The target was a T9SS type A sorting domain-containing protein from Flavobacterium: MNRTQVNTNFYTIYPNPSNNIVNIDLKDQENQPEKRATITGELFDMMGQSKSKVEISNNKATFSVRGLNKGIYVLKIHINDKVESHQIAVE

The starting binder was a 113-residue nanobody: QVQLQESGGGLVQAGGSLRLSCAASGNNFSKNFMGWYRQAPGKEREFVAAISSGGRTEYADSVKGRFTISRDNAKNTVYLQMNSLKPEDTAVYYCASNVGDYWGQGTQVTVSS

Predicted starting complex, target first:
């Protein structure tokens, strides 16, 4: 078995690229964070400035990128003490 | 867990060149957004350059045309080629993954006139 067990992301992020709305959804029903975890998302530009913040409830969230400059952003999803990071292209 | 180690800093005359390297440990380097940031004494840390996992690059206006970021995923390494250096480029240069999930310890670049 050559499976890597390190750093499996819980969430899928779409659409990517996006020009309006971004969705955060559970990727796999059988691979979930702890049910009582506090889960938040925060979108950062390349300079480290926070552009959006959202709470993730029931393994779902939506946020807007409307009005943001075109470019690459990093969505950081905090699951208690851990972080799951995703690159998002804004067009 | 990712560890980042910068190298290639030093003292150089104005108009000269340096190439910084950032060696990363970890399984997911090829998926990481990588960036270079710098901090001069008495100033806030500022963005220099970034490269996405797909190779898209962004630069601060102050370095466009002079600096080039690149990555070599086989070597888990990000580079910053710095040409036409100015005294204003003097700073500690930091490598970071995913906008600060992990930071290197920094490498000093000093540009003398």
């Amino acid at each position: 078995m050559n499976r890597t067990q390190v750093n499996t992301n819980f969430y899928t992020i779409y659409p990517n690229p996006s020009n309006n709305i971004v969705n955060i959804d559970l990727k796999d029903q059988e691979n979930q964070p702890e049910k009582r975890a506090t889960i938040t998302g925060e979108l950062f530009d390349m300079m480290g400035q926070s552009k959006s913040k959202v709470e993730i409830s029931n393994n779902k969230a939506t946020f807007s990128v409307r009005g943001l400059n075109k470019g690459i952003y990093v969505l950081k999803i905090h699951i208690n003490d851990k972080v799951e990071s995703h690159q998002i292209a804004v067009e | 867990q990712v560890q980042l180690q910068e190298s290639g800093g030093g003292l150089v005359q104005a108009g000269g060149s340096l190439r910084l390297s950032c060696a990363a440990s970890g399984n997911n380097f090829s998926k990481n957004f990588m960036g270079w940031y710098r901090q001069a004494p008495g100033k806030e840390r500022e963005f220099v350059a970034a490269i996405s996992s797909g190779g898209r690059t962004e630069y601060a206006d102050s370095v466009k045309g002079r600096f080039t970021i690149s990555r070599d995923n086989a070597k888990n390494t990000v580079y910053l080629q710095m040409n036409s250096l100015k005294p204003e480029d003097t700073a500690v240069y930091y490598c970071a993954s995913n906008v600060g999930d992990y930071w290197g310890q920094g490498t000093q670049v000093t540009v003398s006139s």

The site comprised the target's strand residues F44, I72, V74, K76, V83, S85 and Q87, with loop residues N7 and D45 through G48. Numbering is sequential along each chain and follows no antibody scheme. All structures and effects on binding described here were predicted by computation, not measured at the bench.

In the starting model, the binder's F33 in CDR1 lay against the target's M46, I72, V74 and Q87, and framework residue F47 covered the target's M46 and M47. CDR2 reached M46, I72 and Q87, while CDR3 met V74 and made polar contacts with K76 and S85. Each step changed the incumbent, meaning the best binder design up to that point.

The first step, F33Y+S52V, gave a predicted loss. The binder's F33 had occupied the hydrophobic patch, with S52 of CDR2 beside the target's I72, and the variant could not be placed reliably. An added hydroxyl or a branched valine may have fitted poorly there, but their effects could not be separated.

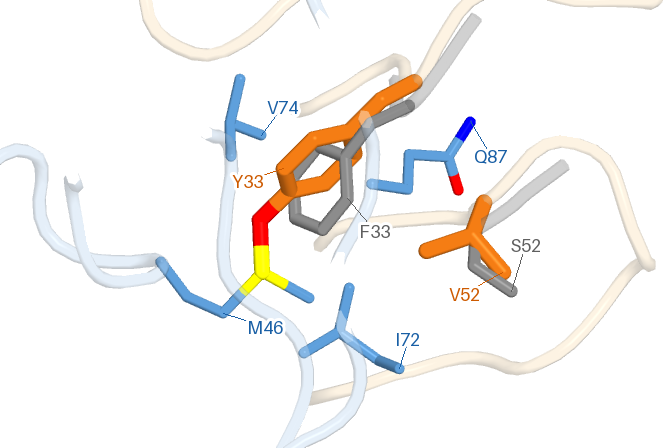
F33Y+S52V, with old side chains in gray, new ones in orange and the target's M46, I72, V74 and Q87 in blue. Throughout, dashed lines are the polar contacts of just the one model drawn; only those that persist from model to model count as bonds in the text.

N27Y+V99T left the prediction about level. In CDR1, position 27 gave up a glancing contact with the target's V6. In CDR3, V99 had rested on the target's V74 and made a backbone hydrogen bond to K76. Threonine lay against G48 instead and still bonded to K76, so its similar shape seemed an adequate substitute. The starting design remained the incumbent.

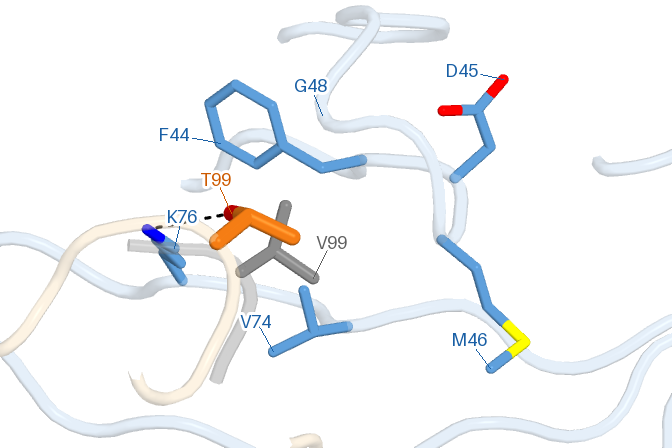
V99T among the target's F44, G48, V74 and K76.

A predicted loss followed G100P+D101E, both in CDR3. The binder's G100 had grazed the target's K76, while D101 had formed a salt bridge with that lysine and a hydrogen bond with S85. No dependable complex emerged. Proline may have restricted the loop, or the longer glutamate may have carried its charge past those partners.

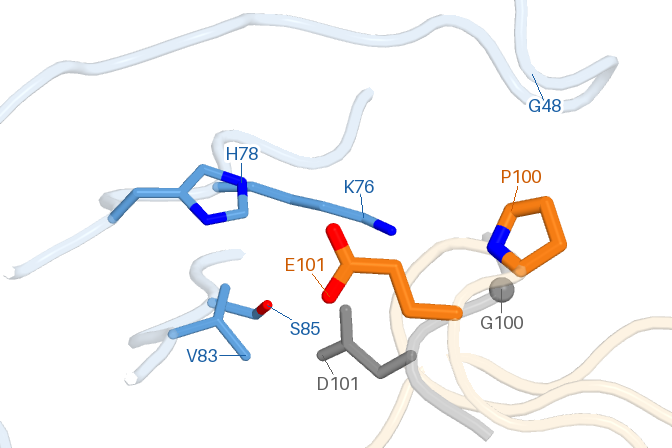
G100P+D101E laid onto the incumbent's pose, near the target's K76, V83 and S85.

N28F+D101A produced a large predicted loss. N28 in CDR1 had no lasting contact with the target, whereas alanine at 101 removed the carboxylate that had engaged the target's K76 and S85. The variant's placement was uncertain. The missing salt bridge was a natural explanation, though the new phenylalanine could also have contributed.

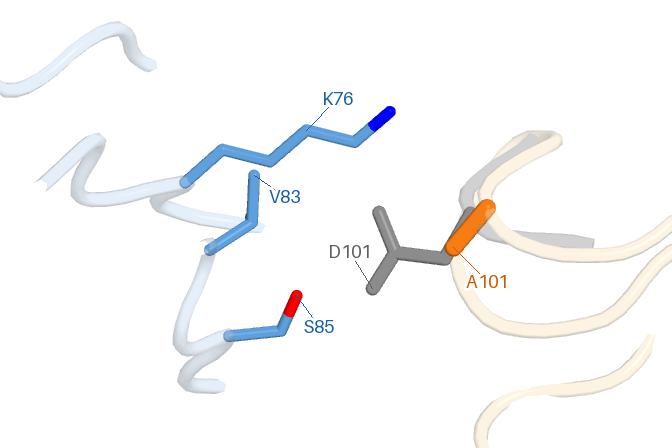
D101A beside the target's K76, V83 and S85.

With S53M+D101N, the result was a predicted loss. S53 in CDR2 had hydrogen-bonded to the target's Q87 through both backbone and side chain, and methionine offered no hydroxyl. Asparagine kept the size of D101 without the charge that paired with the target's K76. Either could explain why the model found no convincing arrangement.

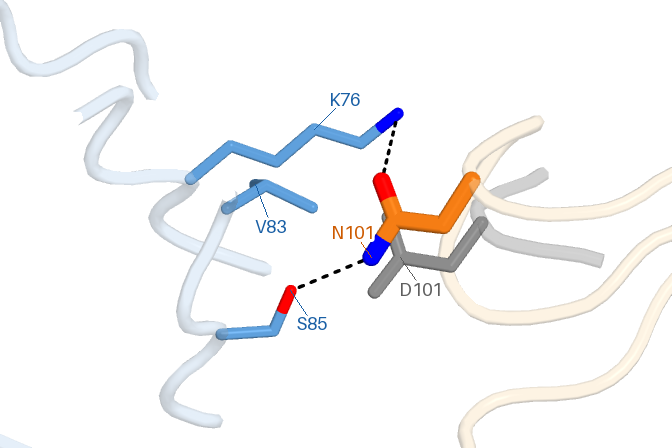
D101N with the target's K76, V83 and S85.

N27L+S53N made no appreciable predicted difference. The binder's N53 leaned on the target's Q87 without serine's hydrogen bonds, L27 lost the faint contact with V6, and V99 picked up the target's F44. The bonds from position 53 therefore looked dispensable, at least in this combination.

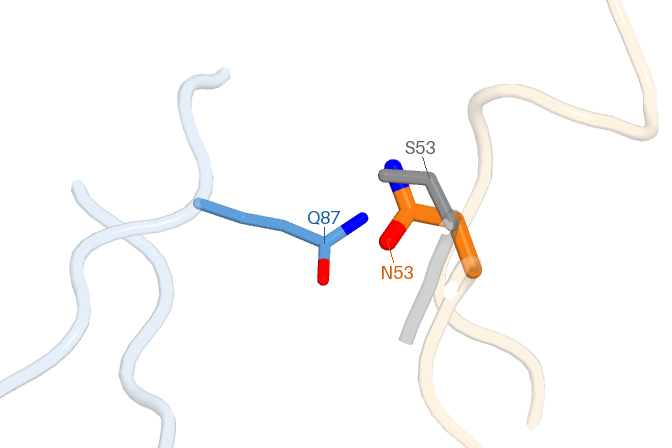
S53N next to the target's Q87.

N27S+E58A also came out about even. Alanine at 58, in CDR2, touched the target's M46 as glutamate had, suggesting that this contact needed no negative charge. S27 made no steady contact. Elsewhere, the binder's V99 reached the target's F44, and its K31 lost a backbone hydrogen bond to Q87.

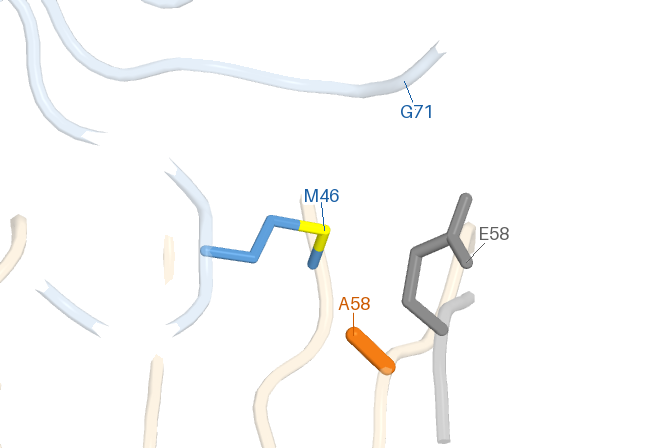
E58A near the target's M46 and G71.

F33E+S53E brought a large predicted loss. One carboxylate replaced the ring facing the target's M46, I72 and V74, another replaced the serine at the target's Q87, and the binder no longer had a well-defined position. Burying a charge among hydrophobic side chains is costly, which offered a plausible reason, although neither change was tested alone.

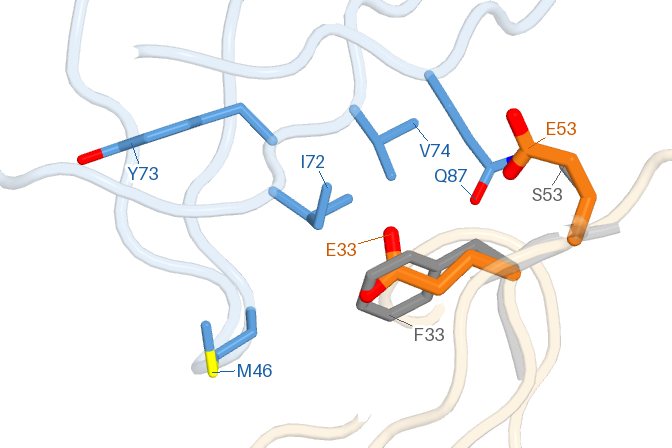
F33E+S53E laid onto the incumbent's pose, with the target's M46, I72, V74 and Q87.

For S53G+G100Q, the prediction was a loss. Glycine removed the hydroxyl that had bonded to the target's Q87, while glutamine added a side chain where CDR3 passed close to the target's K76. Without a trustworthy model of the complex, a loosened CDR2 and a strained CDR3 both remained possible.

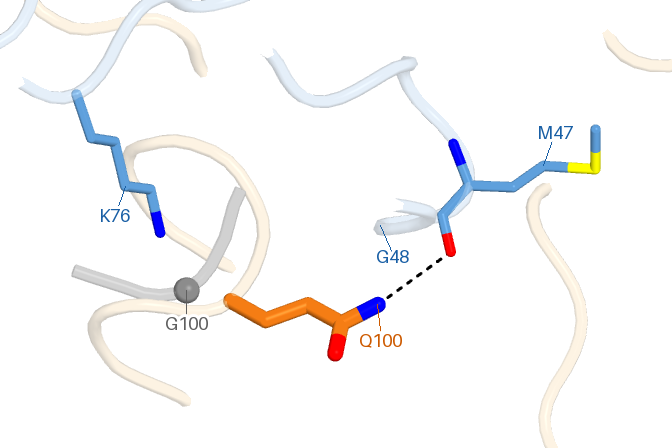
G100Q near the target's M47, G48 and K76.

N27H+D101E registered as a predicted loss. The binder's N27 had only brushed the target's V6, D101 had held K76 and S85, and the variant's contacts could not be established. Since other replacements at 27 had been tolerated, this hinted that aspartate's reach mattered as well as its charge, without excluding an effect of histidine.

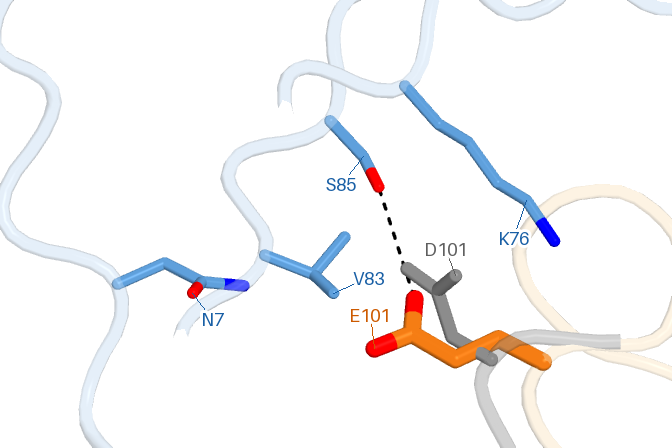
D101E among the target's N7, K76, V83 and S85.

Neither a predicted gain nor a loss came of N27V+S53D. The binder's V27 had no persistent partner, and D53 stayed against the target's Q87 without the former hydrogen bonds. As with asparagine, a compact polar residue seemed acceptable at 53, even a charged one.

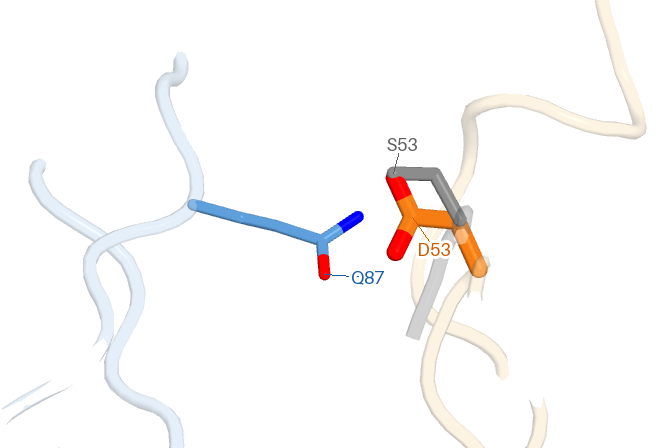
S53D beside the target's Q87.

E58G+N98G led to a large predicted loss. The binder's E58 had touched the target's M46, while N98 in CDR3 had lain against S85 and made a backbone hydrogen bond to K76. The variant could not be positioned with confidence. The glycines removed contact surface and may also have made the backbone too flexible.

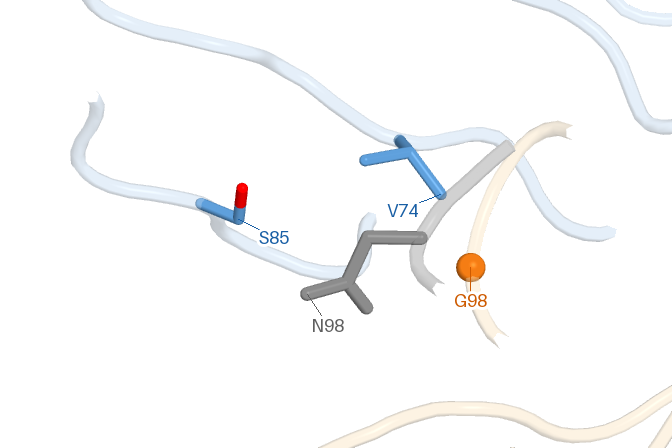
N98G with the target's V74 and S85.

The prediction was essentially unchanged by N27Y+N28H. Position 27 traded a slight contact with the target's V6 for one with Q5, and position 28 stayed unengaged. The binder's V99 gained the target's F44, while K31 lost its bond to Q87 and F33 drew away from I72 and Q87. Apparently some of that ring's contacts could be spared. The incumbent was still the starting design.

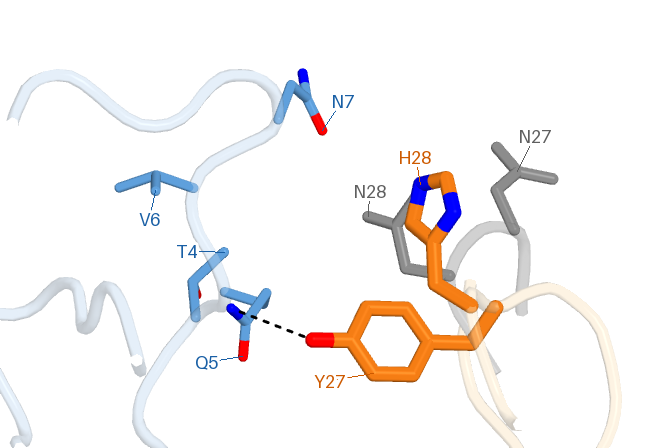
N27Y+N28H near the target's T4, Q5, V6 and N7.

A large predicted loss came with N98F+G100D. These changes put a bulky ring where asparagine had met the target's S85, and an acid where glycine had skirted K76. No reliable binding geometry was found. Even with that lysine nearby, the added charge brought no evident benefit, perhaps because CDR3 could not accommodate one or both side chains.

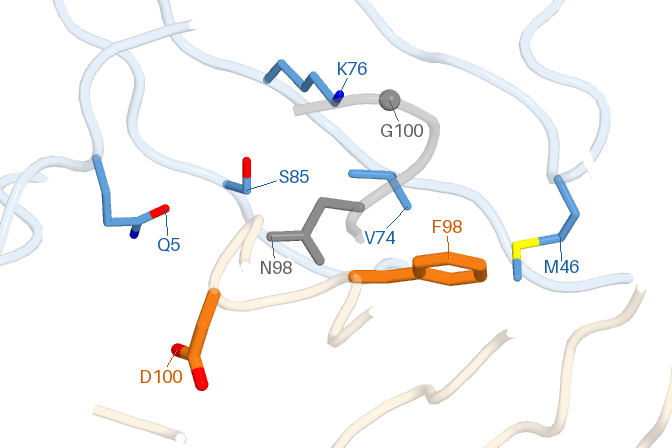
N98F+G100D with the target's V74, K76 and S85.

F33L+E58K gave a large predicted gain and became the incumbent. Leucine kept the contacts with the target's M46 and V74 while giving up I72 and Q87, and lysine extended position 58's reach from M46 to M47 as well. Leucine may have fitted the patch more neatly, and lysine's long aliphatic stem may have suited the methionines, but the gain belonged to the pair. The binder's V99 also gained the target's F44 and K31 lost its bond to Q87, shifts already seen in neutral steps.

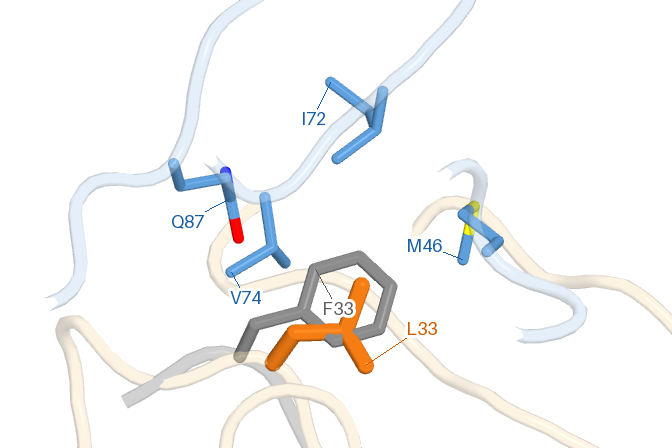
F33L among the target's M46, I72, V74 and Q87.

On that background, R56I+Y102R yielded a predicted gain, and both changes were carried forward. Isoleucine at 56, in CDR2, lay against the target's I72 as arginine had, plausibly giving it a better hydrophobic partner. Position 102 in CDR3 had no stable target contact before or after. The contacts alone did not explain the improvement or show which change supplied it.

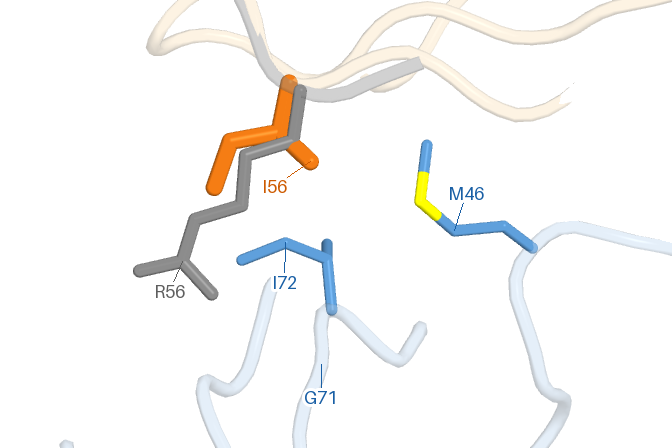
R56I beside the target's M46, G71 and I72.

L33D+D101E resulted in a large predicted loss. The binder's L33 had nestled against the target's M46 and V74, and D101, besides bonding to K76 and S85, had by now come to touch V83. The variant's pose was unresolved. This echoed earlier losses involving an acid at 33 or a longer acid at 101, and both may have played a part.

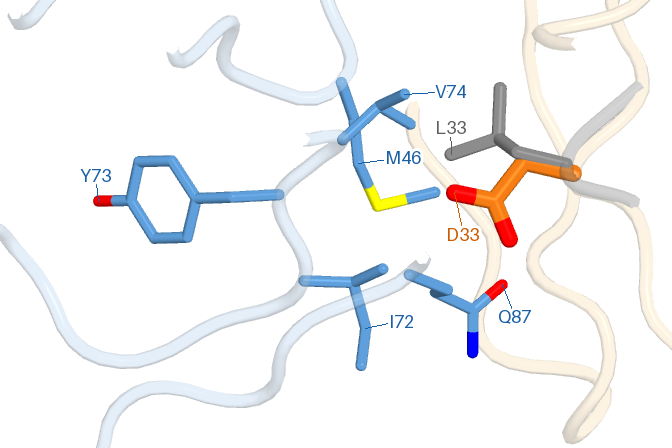
L33D laid onto the incumbent's pose, with the target's M46, I72, V74 and Q87.

For K58L+G100L, the predicted loss was large. Leucine at 58 kept the target's M46 but lost M47, while leucine at 100 only grazed K76, as glycine had. So small a shift in contacts hardly accounted for the outcome. Every variant that replaced G100 had fared worse, suggesting a backbone need for glycine, though each also carried a second change.

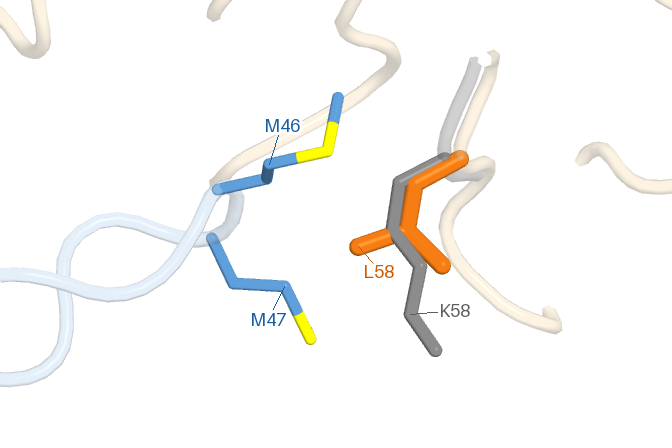
K58L next to the target's M46 and M47.

The best design overall carried F33L+R56I+E58K+Y102R, with a confidently modelled interface and a large predicted gain over the start: QVQLQESGGGLVQAGGSLRLSCAASGNNFSKNLMGWYRQAPGKEREFVAAISSGGITKYADSVKGRFTISRDNAKNTVYLQMNSLKPEDTAVYYCASNVGDRWGQGTQVTVSS

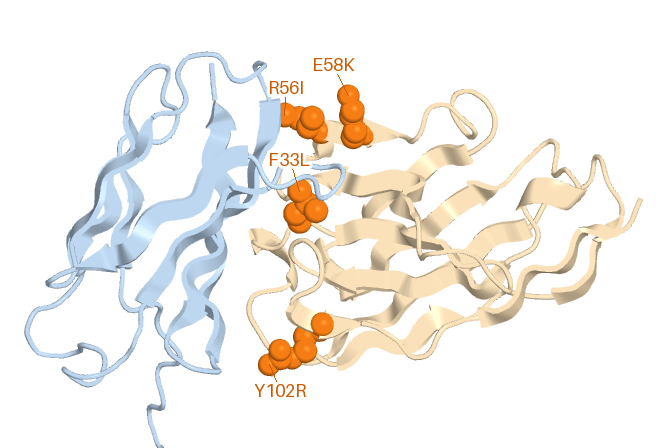
The whole final complex, with the target in pale blue, the binder in pale orange and side chains that differ from the start as orange spheres.

Taken together, the predictions favored a binder that covered the target's hydrophobic patch with nonpolar surface. That meant leucine at 33 against M46 and V74, phenylalanine at 47 and a long lysine at 58 against M46 and M47, isoleucine at 56 alongside serine at 52 against I72, and valine or a similarly shaped residue at 99 near F44, G48 and V74. On the polar side, they favored aspartate at 101 for the target's K76 and S85, with asparagine at 98 and glycine at 100 retained, and a compact polar residue at 53 facing Q87. Binder position 27 tolerated variety, and the arginine at 102 had no clear role at the interface. With the caution that all changes came in pairs, the predictions argued against an acid at 33, against replacing N98 or G100, and against lengthening or neutralizing D101.